# Minibinder design against a YbaK domain protein

The target was a YbaK/aminoacyl-tRNA synthetase-associated domain-containing protein, and the binder was a 75-residue helical minibinder.

Target sequence: MTTAKTAEDLFRFLDELGIAHKTKTHPPVFTVAESVSMRDEIPGGHTKNLFVKDKKDNFFLLTVEENASVDLKTVHTIIGAASKVSFGKPEKLMEYLGVAPGSVTAFGAINDTGKNVTFVLDKDLMEHDIINCHPLSNDATTSIGRDDLIRFMEATGHTPLVLKVSG

Starting design: MSKAELIEELRREFEEQAAEMPEEQRAAQRREFNRIIRKAERKGDAEDVELLLEYFEQEGYVGAIDVIFGDDDDD

Predicted starting complex, target first:
Amino acid sequence: MTTAKTAEDLFRFLDELGIAHKTKTHPPVFTVAESVSMRDEIPGGHTKNLFVKDKKDNFFLLTVEENASVDLKTVHTIIGAASKVSFGKPEKLMEYLGVAPGSVTAFGAINDTGKNVTFVLDKDLMEHDIINCHPLSNDATTSIGRDDLIRFMEATGHTPLVLKVSG
Amino acid sequence: MSKAELIEELRREFEEQAAEMPEEQRAAQRREFNRIIRKAERKGDAEDVELLLEYFEQEGYVGAIDVIFGDDDDD
């Protein structure tokens, strides 16, 4: 049993895989205006994450563009959940992905050693060559190539689904 | 919980998060929060408001309106 991985652990993991990445530190983002300013400074697709579950406790992380719309009343039909989804609790977020609320990221796959979470990458997001995600903290943004994000997830033991979940 | 009760819980959650912000940033956030609440009151049902509350608790305020109600011109 290990403690949750840190940003430094993540970067070492990416380096060991030969995956190029670049990280910019910044204050935590609290407003829409701050988010827009950040997007203008850092090229590529910027992400938000929806940690959701169905009534049978199958957990999913939906990674979409920051300004994307997702129809949470119907997304279960797209991702193959057993029922309409609700959001996972912070306890499960920490248990499975090793992140606190506000720091949710696709990079949390590094902490999901039990393969408890199905990772879904939105098709519209994956049209970008570069994807921007928090490196397990909310005061930095890490840029990674689209194909390298998939390589990362595969190296953690996950096969991400690339599905059109944004509307 | 009723839609009205869920909206009151969402207001409570907002005030908890806003208390940790600088005063100037707080005013901007309250304007955006009030816009979200008005949209939820106008066009949301109780399930919509429950999802807003859950998302707001998970990720905070940013982007919540786009997730639940979509990007439309009423904003």
């Amino acid at each position: 049993m290990t403690t949750a991985k840190t940003a430094e652990d993540l970067f070492r993991f990416l380096d060991e895989l030969g995956i190029a990445h670049k990280t910019k530190t910044h204050p935590p983002v609290f407003t829409v205006a701050e988010s827009v300013s950040m997007r203008d400074e850092i090229p590529g697709g910027h992400t938000k994450n929806l940690f959701v579950k169905d009534k049978k406790d199958n957990f999913f992380l939906l990674t979409v563009e920051e300004n994307a719309s997702v129809d949470l009343k119907t997304v279960h039909t797209i991702i193959g959940a057993a029922s309409k989804v609700s959001f996972g609790k912070p306890e499960k977020l920490m248990e499975y992905l090793g992140v606190a609320p506000g720091s949710v990221t696709a990079f949390g796959a590094i902490n999901d050693t039990g393969k408890n979470v199905t990772f879904v990458l939105d098709k519209d997001l994956m049209e970008h060559d570069i994807i921007n995600c928090h490196p397990l903290s909310n005061d930095a943004t890490t840029s990674i190539g689209r194909d390298d994000l998939i390589r990362f997830m595969e190296a953690t033991g996950h096969t991400p689904l690339v599905l059109k979940v944004s509307g | 919980m009723s839609k009205a009760e869920l909206i009151e819980e969402l207001r409570r959650e907002f005030e908890e998060q806003a208390a940790e912000m600088p005063e100037e940033q707080r005013a901007a956030q309250r304007r955006e929060f009030n816009r979200i609440i008005r949209k939820a009151e106008r066009k949301g049902d109780a399930e919509d408001v429950e999802l807003l509350l859950e998302y707001f608790e998970q990720e905070g305020y940013v982007g919540a309106i786009d997730v639940i109600f979509g990007d439309d011109d009423d904003d």

The site on the target included a loop and helix from V29 to S35, a strand from T47 to F51, a loop region from E66 to K73, and loops around F87 and G102. Initially, binder helix 2 lay by target F30, helix 3 covered target L50 and F87, and helix 4 reached target K48 and L72. Binder D45, E47 and D48 paired with target K73 and K84.

Every structure and binding outcome here was computed, and none was measured.

## Helix 3 and the F87 patch

The first candidate combined E to L at position 54, Y to L at 55, E to S at 57 and G to L at 63. Against the starting design, it likely lost on binding and was dropped. Binder E54 had hydrogen-bonded to the backbone of target F87, and Y55 had rested against target L50 and F87. Leucine offers neither that hydrogen bond nor an aromatic ring, but the candidate had no reliable pose in which to check the effects.

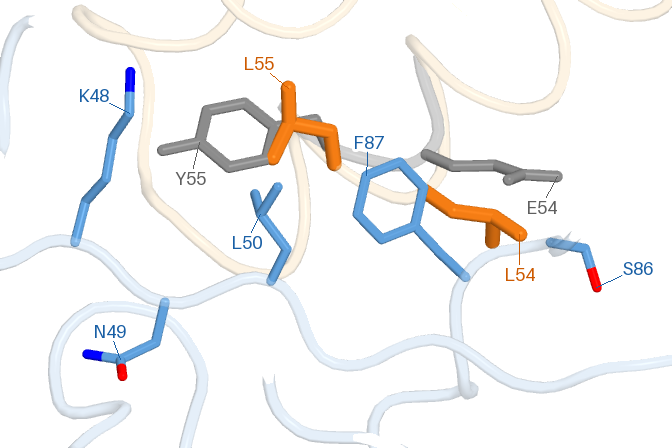
Y to L at position 55 and E to L at 54 near target L50 and F87, with old side chains gray, new ones orange and target residues blue. These views use one predicted model apiece and draw its polar contacts as dashes; a bond that most other predictions lack is treated as absent in the text.

When D to P at position 48 and Y to F at 55 were introduced, predicted binding weakened, so the starting design stayed. Proline could not keep the salt bridge from binder D48 to target K73 and tends to disrupt helices, while phenylalanine kept the ring but lacked the hydroxyl. The pose was uncertain, and either substitution could have been responsible.

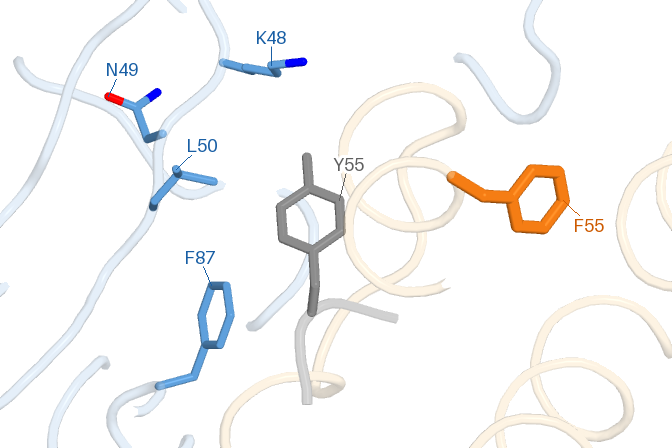
Y to F at position 55 near target N49, L50 and F87, with the candidate laid onto the earlier design's pose.

## Helix 4 and the K48 edge

For Q to S at position 25, V to P at 62 and D to S at 66, predicted affinity was higher, and this candidate became the running best. Binder S66 hydrogen-bonded to target K48 and the backbone of A68, replacing a backbone bond to target S69. Binder S25 kept the bond to target E34, while P62 only grazed target F30. The new serine bonds may have helped, though no substitution was tested alone.

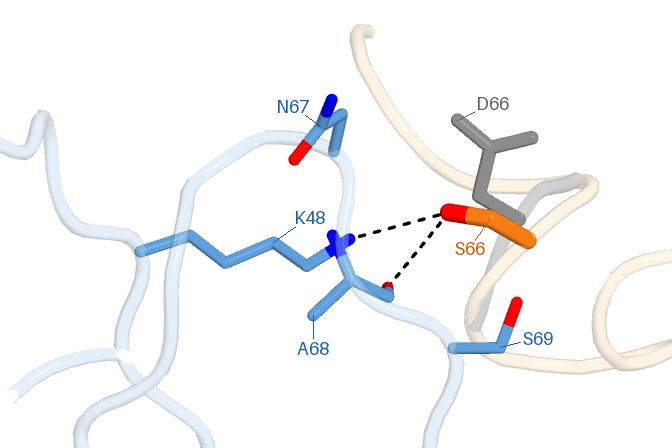
D to S at position 66 beside target K48, A68 and S69.

The next candidate carried E to A at position 24, G to H at 63, I to F at 68 and D to S at 72. Its predicted affinity increased, and all four were kept. Binder H63 lay against target E66 and hydrogen-bonded to it, which glycine had no side chain to do. Binder F68 settled onto target L72, which isoleucine had only brushed. These seemed the likeliest contributors, since binder positions 24 and 72 made no lasting contact.

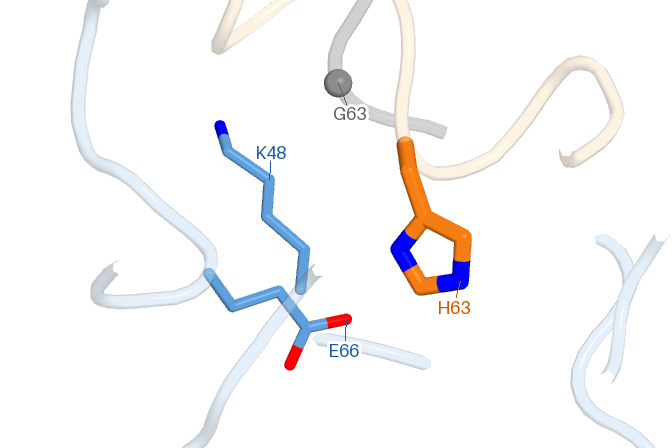
G to H at position 63 beside target K48 and E66.

## The central strand and the G102 loop

Q to Y at position 58 with Y to F at 61 was predicted to make the binder stick less tightly, and neither was kept. Binder Q58 had hydrogen-bonded to the backbones of target F51 and G88, whereas Y61 scarcely reached target F30. A bulky ring probably could not replace the glutamine amide, although no dependable pose was available to confirm this.

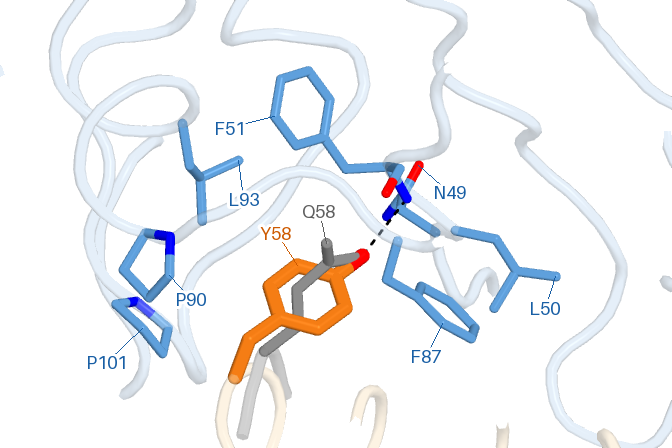
Q to Y at position 58 among target L50, F51, F87 and P101.

Against the running best, D to A at position 48, Y to M at 55, E to L at 57 and Y to F at 61 likely lost on binding by a wide margin and were discarded. The set removed both the acid facing target K73 and the ring on target L50 and F87. Binder positions 57 and 61 had been marginal contacts. With the pose unresolved, the loss could not be apportioned.

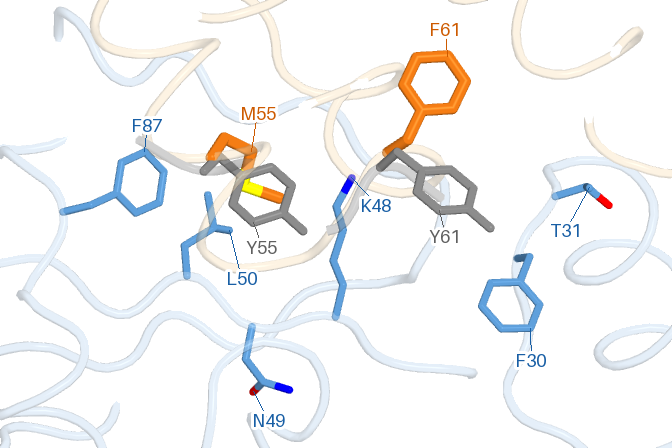
Y to M at position 55 and Y to F at 61 near target F30, L50 and F87.

When E to Q at position 59 was introduced alone, predicted binding was essentially unchanged, and the running best stood. Binder E59 had touched target G102 and V104 and bonded to the V104 backbone. Glutamine bonded to the backbone of target N49 instead, which suggested that the negative charge was dispensable here.

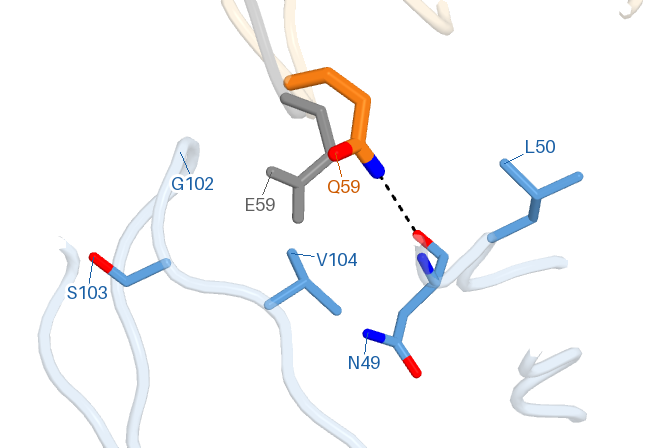
E to Q at position 59 near target N49, G102 and V104.

## Helix 2 and the F30 loop

With A to Q at position 28 and F to L at 56, predicted affinity was higher, and both were carried forward. The longer binder Q28 lay against target T31, which alanine had hardly reached. Position 56 had no steady target contact, although neighboring binder Y55 gained a hydrogen bond to the backbone of target N49. The gain could have come from the added reach, a shift in helix 3, or both.

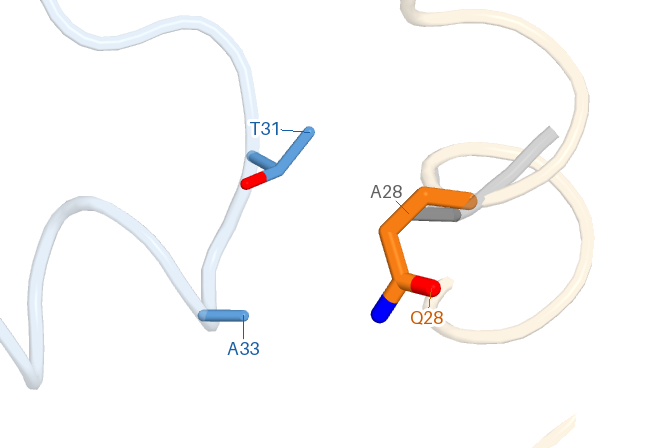
A to Q at position 28 beside target T31 and A33.

The candidate with Q to A at position 29 showed increased predicted affinity and became the running best. Binder Q29 had hydrogen-bonded to the backbone of target F30, while alanine only brushed F30 and T31. Elsewhere, binder S25 regained a bond to target E34 and Y55 closed against target N49, though other contacts were lost. A small side chain may have let the helix seat better, outweighing the missing bond.

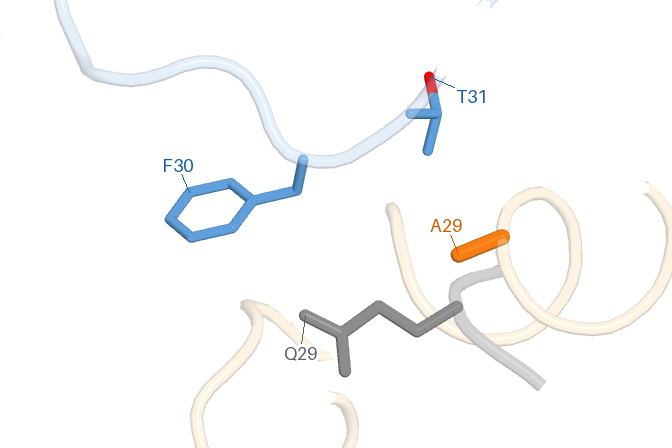
Q to A at position 29 beside target F30 and T31.

E to D at position 59 with Y to L at 61 was predicted to make the binder stick more tightly, and the pair was adopted. Binder D59 gave up bonds to the backbones of target G102 and V104, and L61 made less contact with target F30 than tyrosine had. Those local changes did not explain the gain. Elsewhere, binder S25 met target F30, Q28 met target A33, and E54 recovered its bond to the target F87 backbone.

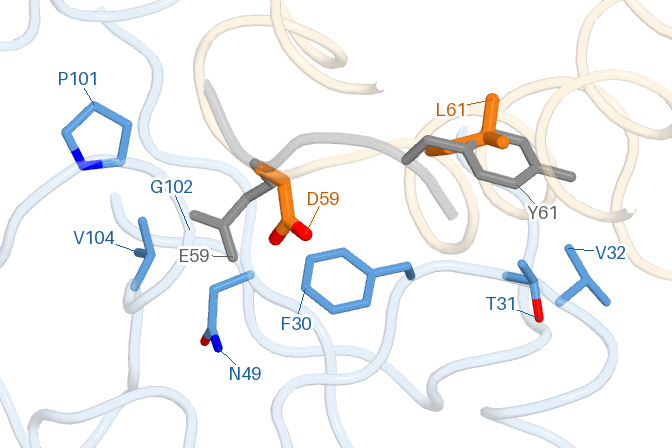
E to D at position 59 and Y to L at 61 near target F30, N49 and G102.

## The L50 and L72 surface and its flanks

Against the running best, M to K at position 21 with V to F at 67 likely lost heavily on binding and was rejected. Binder V67 had nestled against target K48, L50 and V70, with a backbone-to-backbone bond to V70. Phenylalanine lost these contacts and lay on target L72, suggesting that the ring was too large for the valine's place. Binder K21 still touched target F30, but its added charge could also have mattered.

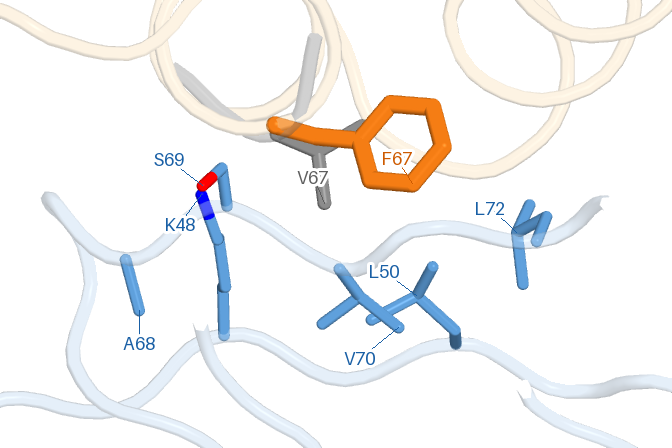
V to F at position 67 among target K48, L50, V70 and L72.

When S to E at position 25, L to I at 51, E to K at 54 and H to L at 63 were introduced, predicted binding weakened sharply, and none was kept. Binder S25, E54 and H63 had hydrogen-bonded to target E34, the F87 backbone and E66, respectively, and L51 had spanned target L72 and F87. Placing an acid beside target E34 may have added repulsion, but no trustworthy pose emerged.

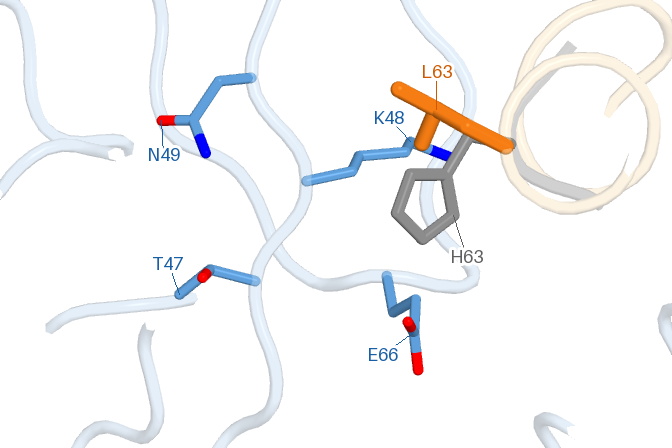
H to L at position 63 near target K48 and E66, with the candidate laid onto the earlier design's pose.

For A to Y at position 29, D to S at 48 and Y to F at 55, predicted affinity was lower, so the running best stayed. Binder Y29 lay on target T31, but S48 lost the salt bridge to target K73. Binder F55 kept its contacts with target L50 and F87 while losing the bond to the target N49 backbone, presumably for want of a hydroxyl. Either polar loss, or the bulk at position 29, could have counted.

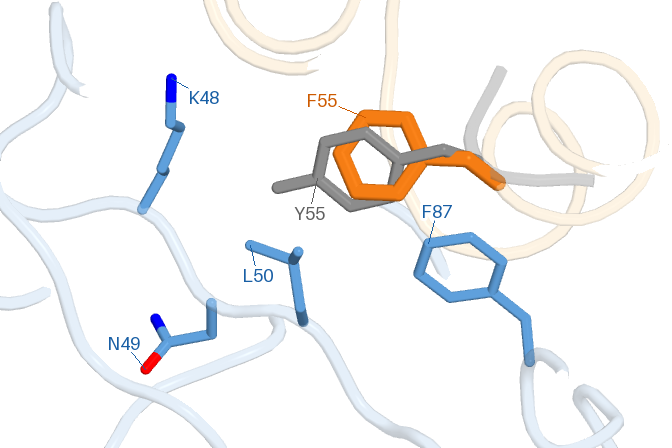
Y to F at position 55 beside target N49, L50 and F87.

## The rim of the interface

The candidate with S to Q at position 25 and L to P at 61 had decreased predicted affinity and was set aside. Binder Q25 still bonded to target E34 but no longer rested on target F30, and Q28 lost target A33. Binder P61 grazed F30 as leucine had. The longer side chain may have displaced helix 2, or the proline may have strained helix 4.

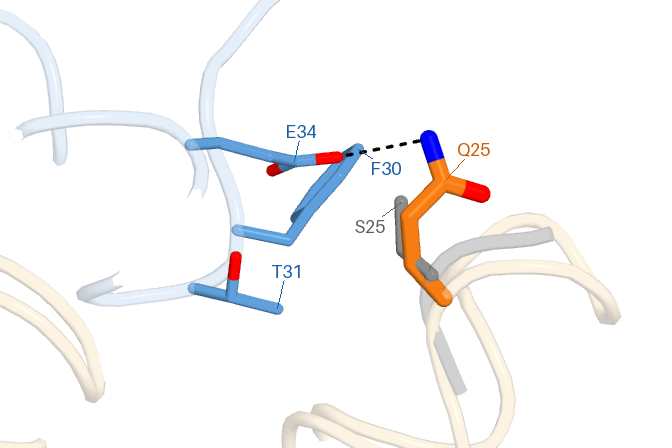
S to Q at position 25 near target F30, T31 and E34.

D to P at position 71 was predicted to leave the binder sticking about as tightly as before, and it was not adopted. Binder D71 had leaned on target N67, which proline only skimmed. That contact from the binder's tail apparently contributed little.

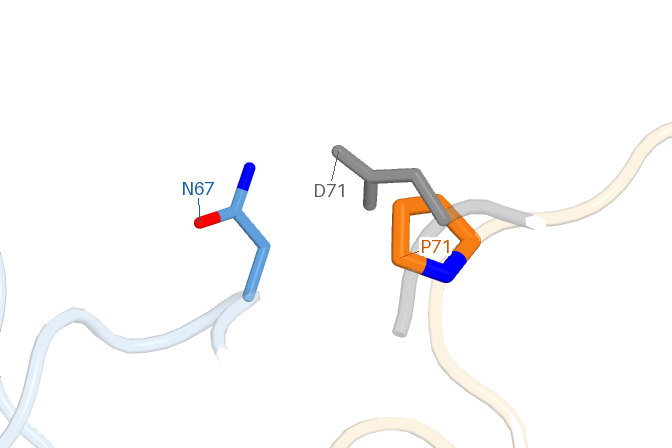
D to P at position 71 beside target N67.

Against the running best, S to T at position 2, E to R at 15 and E to I at 57 likely tied on binding and were not kept. Binder positions 2 and 15 stayed clear of the target, and position 57 remained at the fringe of target P101. The tie was consistent with their peripheral locations.

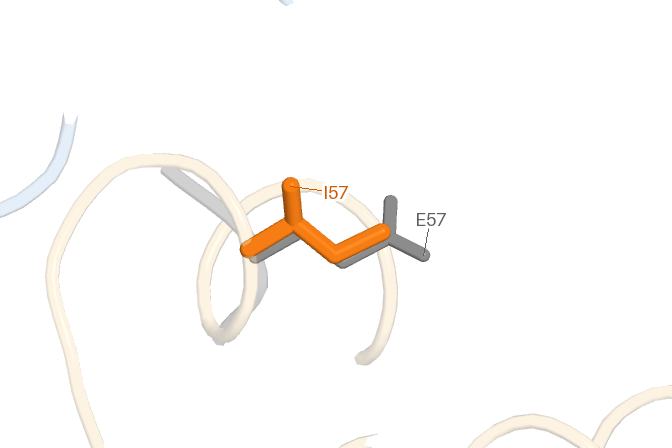
E to I at position 57, with no target residue close enough to be drawn.

When S to R at position 25, D to N at 59, P to A at 62 and F to I at 68 were introduced, predicted binding weakened, and the running best remained. Binder R25 formed a salt bridge with target E34, and N59 stayed a marginal contact. However, binder A62 lost proline's contacts with target F30 and V32, I68 only brushed target L72, and Y55 lost its bond to target N49. The reduced packing may have outweighed the new charge pair.

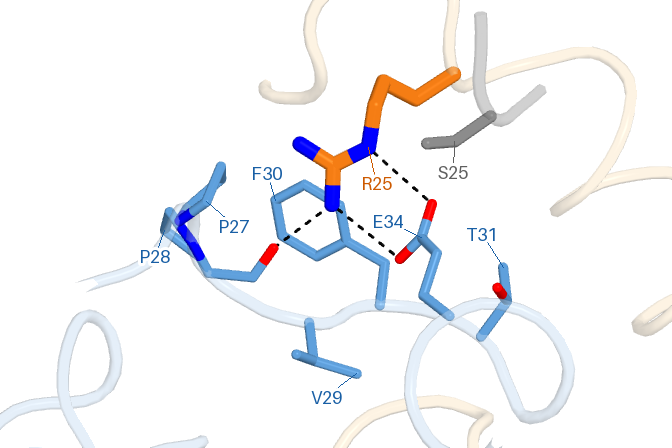
S to R at position 25 near target P28, F30 and E34.

## The best design and what the target favors

The overall best was the candidate that added E to D at position 59 and Y to L at 61 to the earlier accepted substitutions. It was predicted to bind far better than the starting design, with a confidently modelled interface.

Final design: MSKAELIEELRREFEEQAAEMPEASRAQARREFNRIIRKAERKGDAEDVELLLEYLEQDGLPHAISVFFGDSDDD

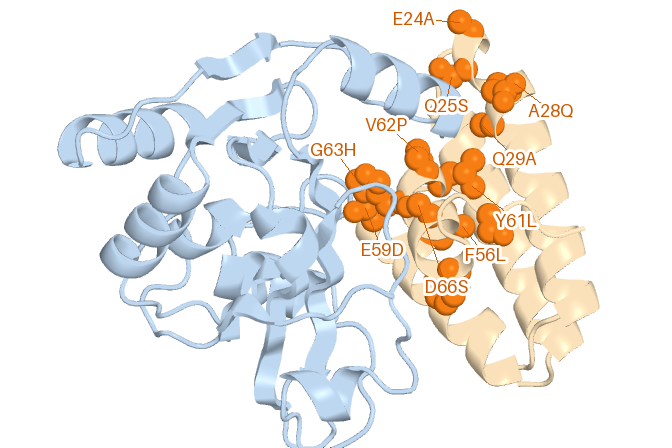
The final complex, with the target pale blue, the binder pale orange and side chains that differ from the start as orange spheres.

The predictions favored a hydrophobic center with hydrogen bonds to the target's exposed backbone. Binder L51, Y55, V67 and F68 covered target L50, L72 and F87, while binder E54, Y55 and Q58 bonded to the backbones of target F87, N49 and F51. Around that center, they favored binder acids at 45, 47 and 48 facing target K73 and K84, histidine at 63 facing target E66, and serine at 66 facing target K48. Near target F30 and T31, they favored small binder residues at 25 and 29, glutamine at 28 and proline at 62.

The changes to avoid, according to the predictions, were replacing binder Y55 or D48, placing rings at 29, 58 or 67, lengthening S25, and putting leucine at 63. Each appeared only alongside other substitutions, so these cautions remained inferences. The only gain traced to a single substitution was alanine at binder position 29, while positions 59 and 71 each tolerated a lone change.